The target was the cyclophilin TM1367-like domain-containing protein from Halobacteria.

Target sequence: MSESDLVVTVDGTEIEASWASESPETRRALADVLPVEGRAARWGDELYFDVSVNVDLEPNARAEVEPGTIAYWPQGPAVCLFWGPTPASTGTQPRAASPVNVVAQLDDITPLSRLPDGAGATVRIVDN

Starting minibinder sequence: DEELLALFPPEMHEAVLVALEMYINGKSFETVWERLQTFDFSEEEKKEITVEVHLYVRINYKEEHKRALNQ

A model of the two together, with the target as the first chain:
Amino acid sequence: MSESDLVVTVDGTEIEASWASESPETRRALADVLPVEGRAARWGDELYFDVSVNVDLEPNARAEVEPGTIAYWPQGPAVCLFWGPTPASTGTQPRAASPVNVVAQLDDITPLSRLPDGAGATVRIVDN
Amino acid sequence: DEELLALFPPEMHEAVLVALEMYINGKSFETVWERLQTFDFSEEEKKEITVEVHLYVRINYKEEHKRALNQ
Repeated sequence: MSESDLVVTVDGTEIEASWASESPETRRALADVLPVEGRAARWGDELYFDVSVNVDLEPNARAEVEPGTIAYWPQGPAVCLFWGPTPASTGTQPRAASPVNVVAQLDDITPLSRLPDGAGATVRIVDN
Repeated sequence: DEELLALFPPEMHEAVLVALEMYINGKSFETVWERLQTFDFSEEEKKEITVEVHLYVRINYKEEHKRALNQ
């Protein structure tokens, strides 16, 4: 019996994740299209890939997020995984290039931290 | 690319265009950052170039960038 809401696979390594409450419209739209998969591009400690979700920025949208954040970027449109500093960061916190809707949180960022520097990955997100 | 250049003073346009071409062709942030070090701008100015060029590529050159990365 699983206690997680989502499983995120990064180049075959599975990481559990839980929905956040900050972006309810985005969560609903993303959940409706799961599973999603893409060849994610890399930008510092961020991976992102396109998704067929069309939702505007929500009231709680923000650029600075916590390590392990899964977020949605409306202008892609894209799903983003953050686990450490990006080129937009001013310190150790992840920072998106522009505001994102936070949708979920990874339980463990260790597999992401082991990716080769600058490397992309194939990312899949499944409802549990 | 005129909308991107409009965000920067003219003396920065060469650096912006260099970064733009590199990102479109799939170069990593680290590679672009190293190249930007050859220009005499502040750290904050170079960071702004990096962020704005990245955003511009994701919006306006998405398919070209994806193709460059998938090689």

Nothing was measured experimentally, and all structures and effects on binding are computational predictions.

## Mutant 1: F29M and K47R

With F29M and K47R, the binder greatly underperformed the starting design in silico. On helix 3, Met29 kept phenylalanine's contact with target Pro87 and also reached Trp43. On helix 4, Arg47 gained target Thr90 and retained lysine's hydrogen bond to the Ser89 backbone, but not that to Ala88. Binder Thr50 also left Pro87. Neither swap could be blamed individually, and the starting design remained the template for further swaps.

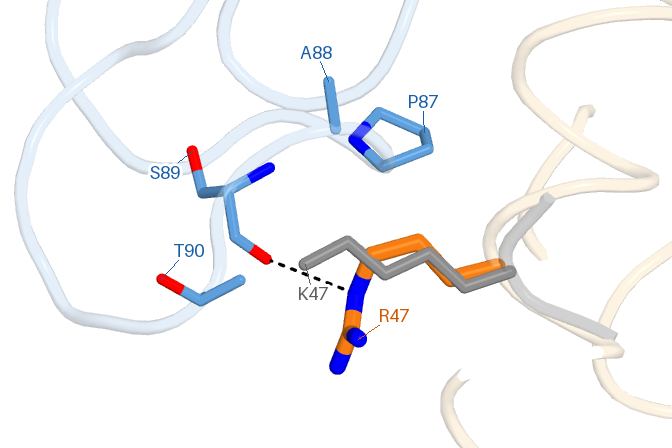
K47R beside target Pro87 to Thr90, with the old side chain gray, the new one orange and target residues blue. In every panel, a dashed line is a polar contact in that particular model; the description keeps to bonds found in a majority of the models.

## Mutant 2: F29Y and K47H

Pairing F29Y with K47H made the modelled interaction much weaker. Binder Tyr29 rested on target Pro87 as phenylalanine had, whereas His47 merely grazed Pro87 and lost the backbone hydrogen bonds to Ala88 and Ser89. Histidine may have been too short to engage this loop, although the tyrosine could also have contributed.

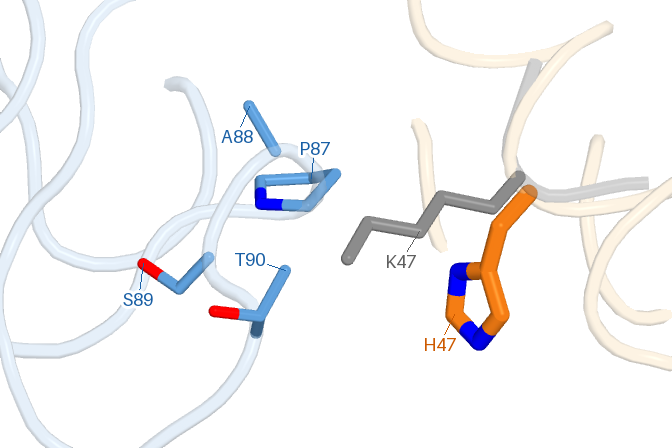
K47H beside the target loop from Pro87 to Thr90.

## Mutant 3: K62N

The K62N mutant underperformed by a wide margin in silico. Lys62, on binder helix 4, had formed a salt bridge with target Asp50 and a hydrogen bond to the Gly76 backbone. The shorter, neutral asparagine held no lasting contact, and binder Leu69 also parted from target Ala41. Both reach and positive charge probably mattered here.

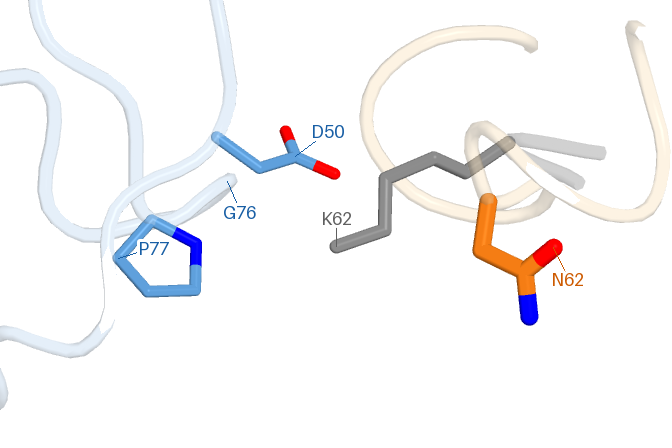
K62N with target Asp50, Gly76 and Pro77.

## Mutant 4: K66F

K66F, near the end of binder helix 4, sharply weakened the modelled interaction. Lysine's salt bridge to target Asp50 gave way to phenylalanine packing against Ala41 and Tyr48, while binder His65 gained a hydrogen bond to that tyrosine. These additions apparently could not make up for the lost charge pair.

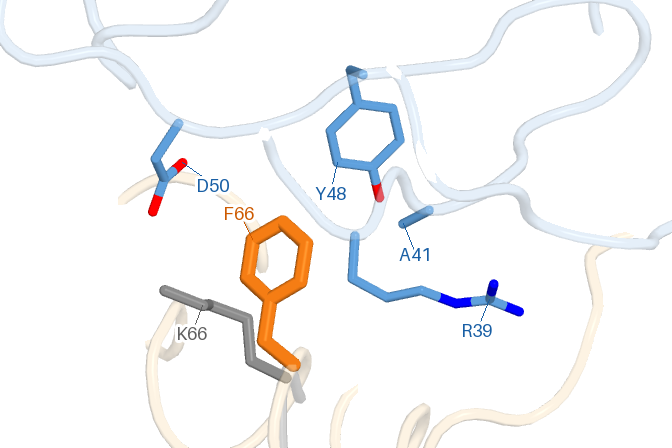
K66F with target Arg39, Ala41, Tyr48 and Asp50.

## Mutant 5: Y23S and I59L

Together, Y23S and I59L outperformed the template in silico. Tyr23, on binder helix 2, had only brushed target Trp43, and serine made no persistent contact. On helix 4, Leu59 lay against target Trp73 and Gln75 just as isoleucine had. The contacts did not explain the gain or assign it to either swap, and both were carried into the new template.

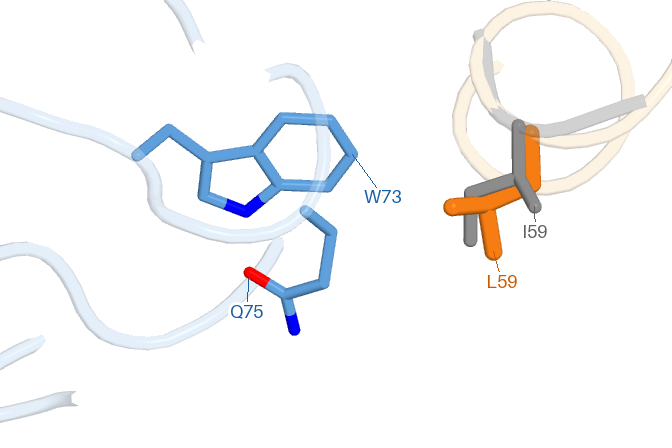
I59L with target Trp73 and Gln75.

## Mutant 6: H54A

The modelled interaction became much weaker with H54A. In the middle of binder helix 4, His54 had hydrogen-bonded to target Trp43 and nestled against both Trp43 and Tyr48. Alanine preserved only the packing with Trp43. This suggested that the aromatic patch was well served by a ring that also offered a polar group.

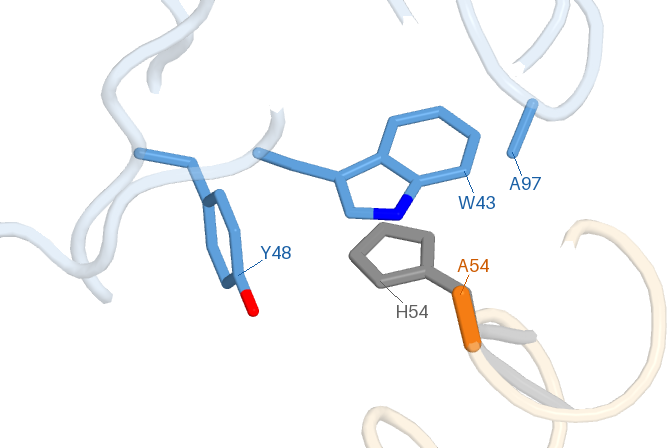
H54A with target Trp43, Tyr48 and Ala97.

## Mutant 7: F29V

F29V strengthened the modelled interaction and joined Y23S and I59L in the template. Binder Val29 touched target Trp43 as well as Pro87, whereas phenylalanine had met only the proline. A compact, branched side chain may have fitted this spot more easily. Reaching Trp43 was no guarantee of improvement, since methionine had done so too in mutant 1.

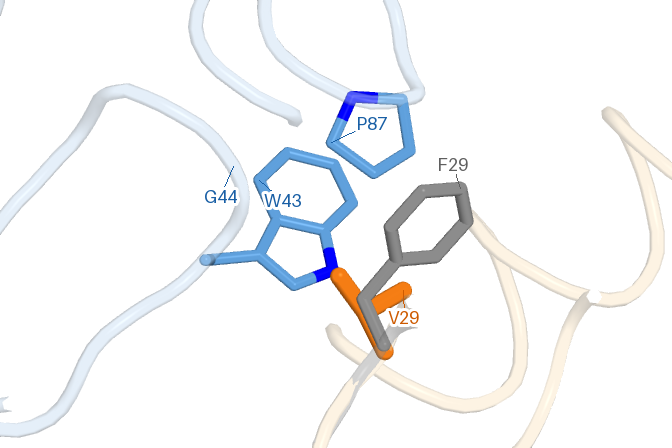
F29V with target Trp43, Gly44 and Pro87.

## Mutant 8: R58M

Carrying R58M on helix 4, the binder underperformed the template in silico. Methionine maintained arginine's packing against target Tyr48 and Trp73 but could not form its salt bridge to Glu46. Binder Leu59 also lost Trp73 and Gln75, and Lys47 its packing with Ala88. Hydrophobic bulk alone therefore seemed an incomplete substitute for arginine.

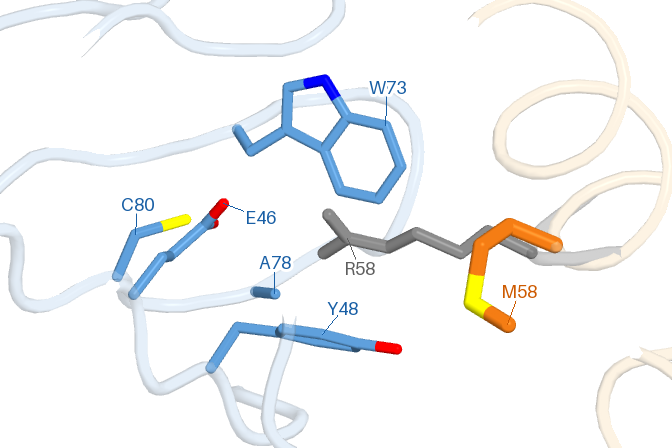
R58M with target Glu46, Tyr48 and Trp73.

## Mutant 9: L59A

L59A left the modelled interaction essentially unchanged and was not retained. Alanine gave up leucine's contacts with target Trp73 and Gln75. Meanwhile, binder Arg58 moved its salt bridge from target Glu46 to Asp50 and hydrogen-bonded to the Gly76 backbone, while binder Lys62 stopped packing against Asp50. Either leucine contributed little or this rearrangement compensated for its removal.

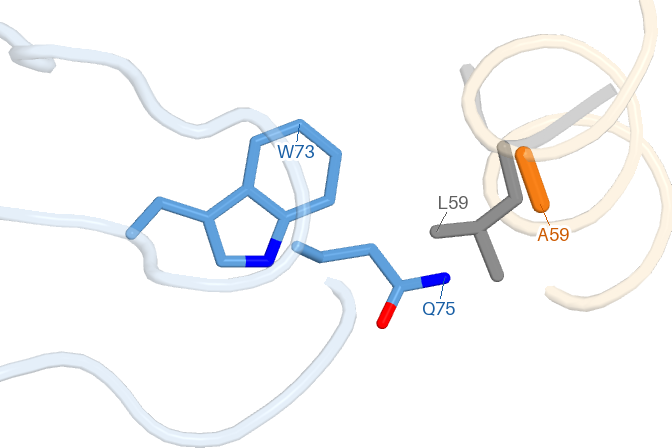
L59A with target Trp73 and Gln75.

## Mutant 10: E30L

After the E30L swap on binder helix 3, the modelled interaction was far weaker. Glu30 had only skimmed target Gly44 and Gly118, and leucine found no stable partner. Such marginal contacts did not account for so large a loss.

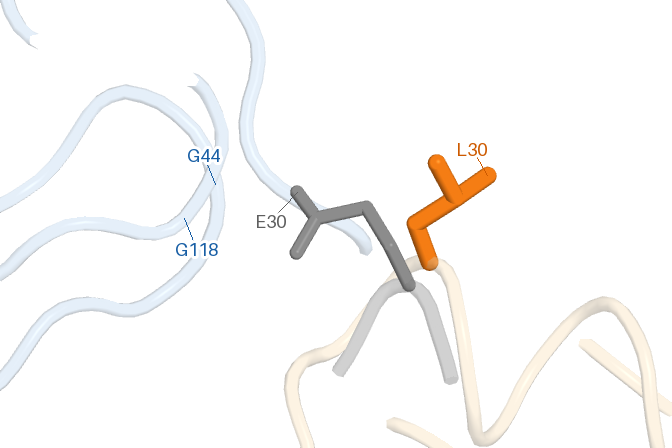
E30L with target Gly44 and Gly118.

## Mutant 11: K66E

The charge reversal K66E underperformed in silico. Where binder Lys66 had formed a salt bridge with target Asp50, glutamate set one negative charge beside another. As with phenylalanine at this position, losing the charge pair was a plausible cause, here with repulsion as a further possibility.

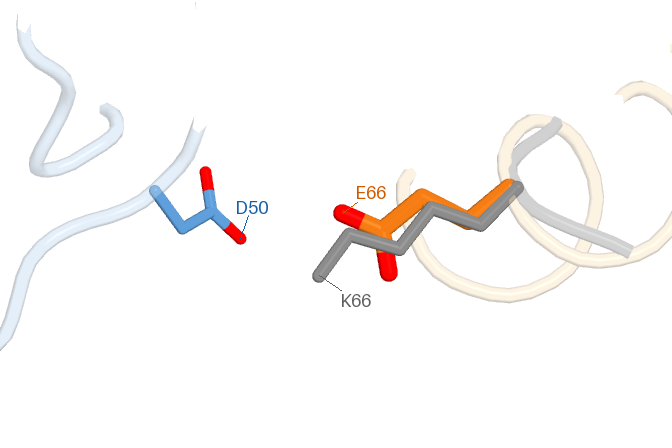
K66E beside target Asp50.

## Mutant 12: K47R

On its own, K47R performed on a par with the template in silico and was not adopted. Arginine lay along target Pro87, Ala88 and Thr90 without lysine's backbone hydrogen bonds, so broader packing may have replaced them. Binder Arg58 lost its bridge to target Glu46, and binder Leu69 its contact with Ala41, at no evident net cost. This cast suspicion on F29M in mutant 1, although the template had since changed.

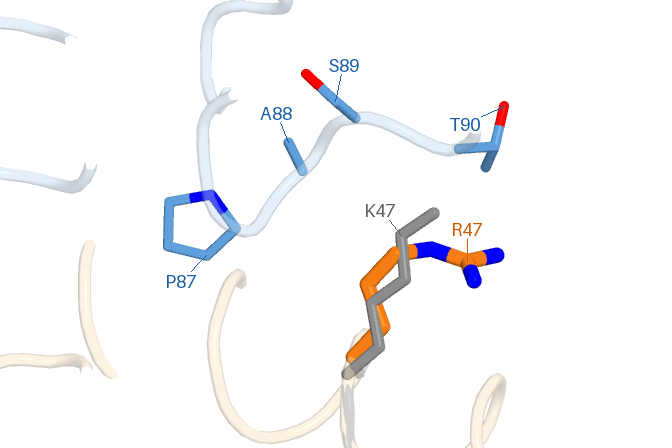
K47R with target Pro87, Ala88, Ser89 and Thr90.

## Mutant 13: L59I

The reversion L59I made no appreciable difference to the modelled interaction, and the template kept leucine. Binder Ile59 still met target Trp73, though no longer Gln75. Because leucine, isoleucine and alanine all fared similarly here, the gain in mutant 5 probably came from Y23S.

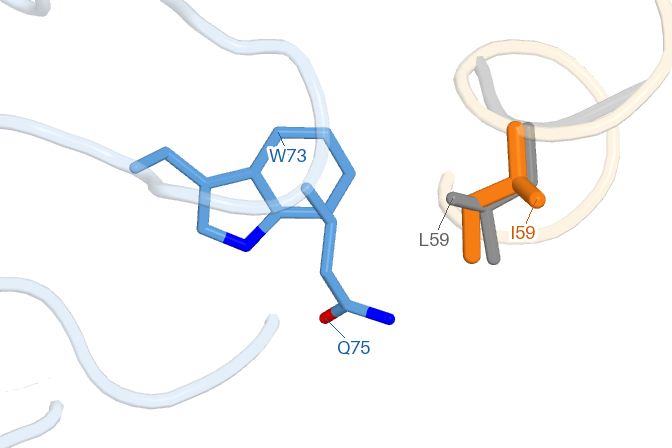
L59I with target Trp73 and Gln75.

## Mutant 14: K47R and V51I

The combination of K47R and V51I roughly matched the template in silico, and neither swap was kept. Binder Arg47 made only glancing contact with target Pro87 to Ser89. A turn along helix 4, Ile51 retained valine's contacts with target Ala88 and Ala97 but lost Trp43. The site seemed to tolerate a slightly larger aliphatic residue.

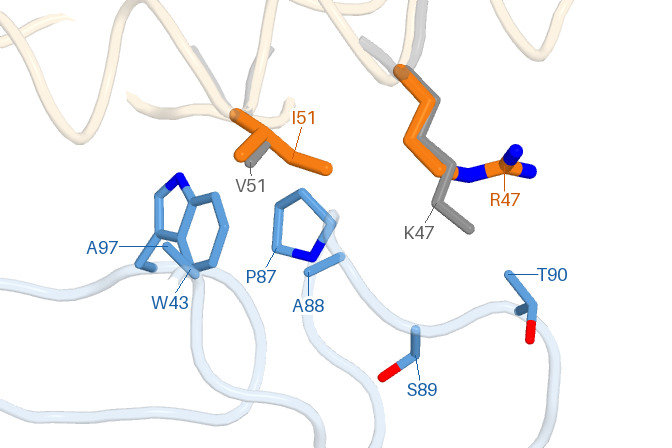
V51I and K47R with target Trp43, Pro87 to Thr90, and Ala97.

## Mutant 15: V51W

V51W underperformed severely in silico. Binder Val51 had sat among target Trp43, Ala88 and Ala97, but the tryptophan mutant could not be placed reliably on the target. The indole ring was presumably too large for that space, although there were no dependable contacts to confirm this.

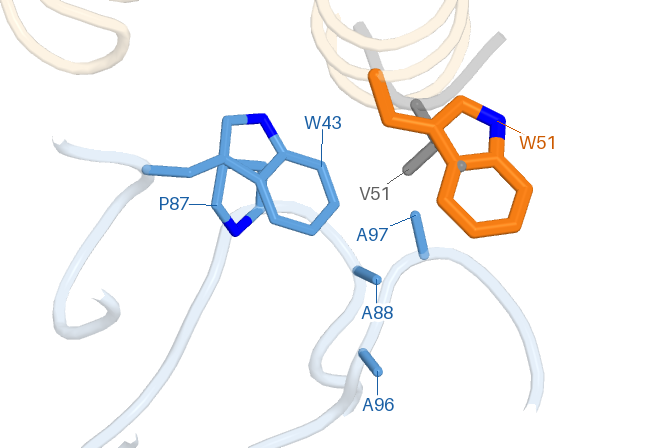
V51W with target Trp43, Pro87, Ala88, Ala96 and Ala97.

## Mutant 16: R58P

With R58P, the modelled interaction was drastically weaker, and no trustworthy bound arrangement emerged. Proline offers neither the charge that binder Arg58 had presented to target Glu46 nor the long side chain it had laid against Tyr48 and Trp73. Lacking a backbone amide hydrogen, it may also have distorted helix 4, which carried most of the interface.

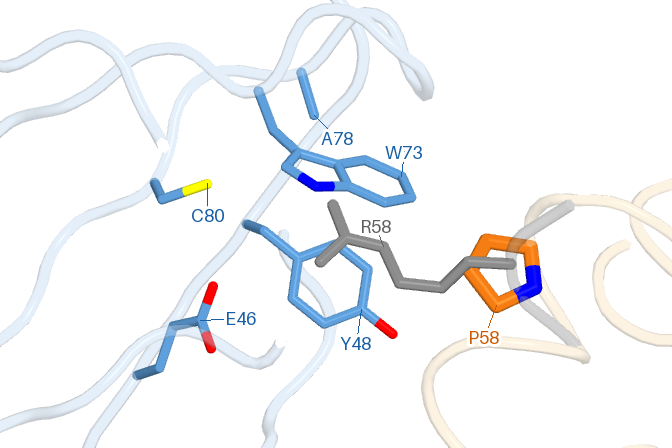
R58P laid onto the template's pose, with target Glu46, Tyr48 and Trp73.

## Mutant 17: E30D and H65Q

E30D and H65Q together caused the binder to underperform heavily in silico. Asp30 exchanged faint contacts with target Gly44 and Gly118 for an equally faint one with Asp117. On helix 4, Gln65 hydrogen-bonded to target Tyr48, which histidine had only brushed, while binder Lys62 lost its packing against Asp50. The contacts offered no clear explanation. E30L had suggested that position 30 was sensitive, but neither of the present swaps was tested alone.

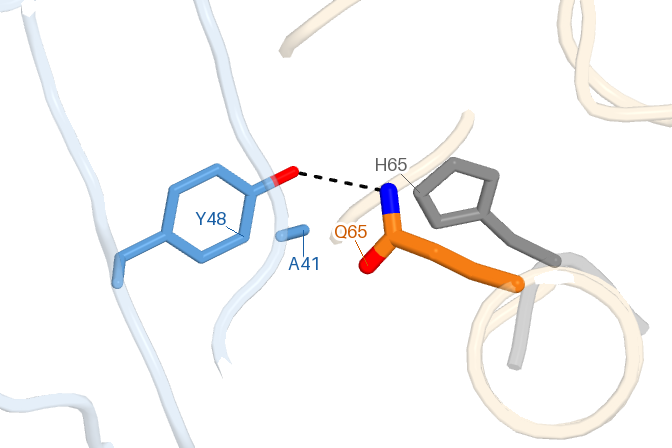
H65Q with target Ala41 and Tyr48.

## Mutant 18: R58H

R58H gave a weaker modelled interaction. Histidine stayed against target Tyr48 and Trp73 and added a hydrogen bond to the former, but lacked the Glu46 salt bridge. Elsewhere on the binder, His54 gained Trp73, Leu59 lost Trp73 and Gln75, and Lys62 no longer packed against Asp50. As with methionine, the cost may have reflected both the missing charge and the disturbance of neighbouring contacts.

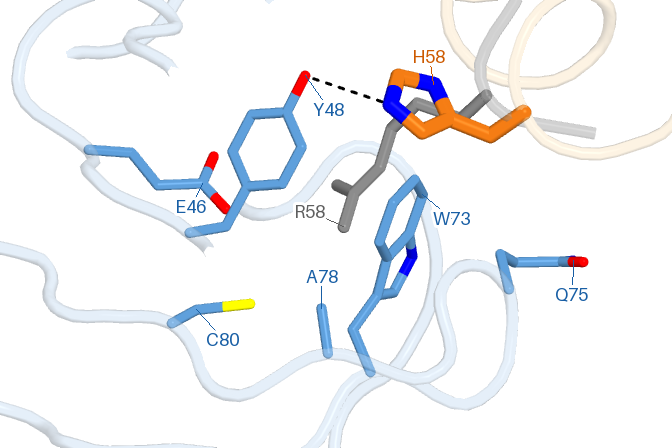
R58H with target Glu46, Tyr48, Trp73 and Gln75.

## Mutant 19: K47R and K66R

A binder bearing K47R and K66R underperformed the template in silico. Arg47 rested against target Ala88 and Thr90 without lysine's hydrogen bonds. Arg66, despite its positive charge, failed to sustain the salt bridge to target Asp50, and binder Leu69 lost Ala41. Since K47R alone had been neutral in this template, K66R was the likelier cause, perhaps because lysine's geometry suited Asp50 better.

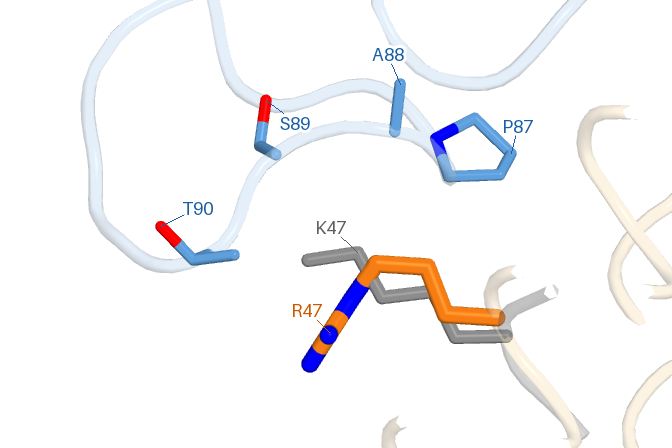
K47R alongside target Pro87 to Thr90.

## The final design and the target's preferences

The best design overall was mutant 7, which carried Y23S, F29V and I59L. It outperformed the starting design in silico, and its interface was predicted with confidence.

Final minibinder sequence: DEELLALFPPEMHEAVLVALEMSINGKSVETVWERLQTFDFSEEEKKEITVEVHLYVRLNYKEEHKRALNQ

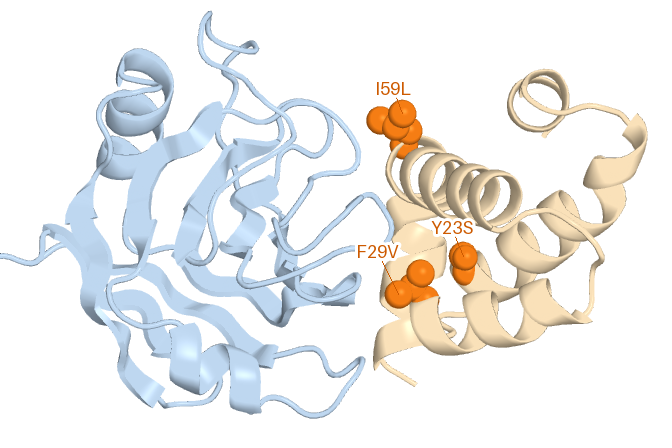
The final complex, with the target pale blue, the binder pale orange and side chains that differ from the start as orange spheres.

The predictions favored a binder whose helix 4 covered the target's aromatic patch of Trp43, Tyr48 and Trp73 and presented positive charges to the acidic residues beside it. At the centre, they favored a modest aliphatic residue such as valine or isoleucine at binder position 51, histidine at 54 for packing and hydrogen bonding, and arginine at 58, although its bridge to Glu46 was not indispensable. Lysines at 62 and 66 were preferred opposite target Asp50. Binder Thr50, Leu55 and Leu69 added packing but were never varied.

At the target loop around Pro87, the predictions favored compact valine at binder position 29 and accepted lysine or arginine at 47. Position 59 tolerated leucine, isoleucine or alanine. Glutamate at 30, and probably serine at 23, were preferred for reasons the contacts did not reveal. The changes predicted to be best avoided were a bulky ring at 51, alanine at 54, replacement of Glu30 or Arg58 (the latter especially by proline), and swaps that broke either lysine's pairing with target Asp50.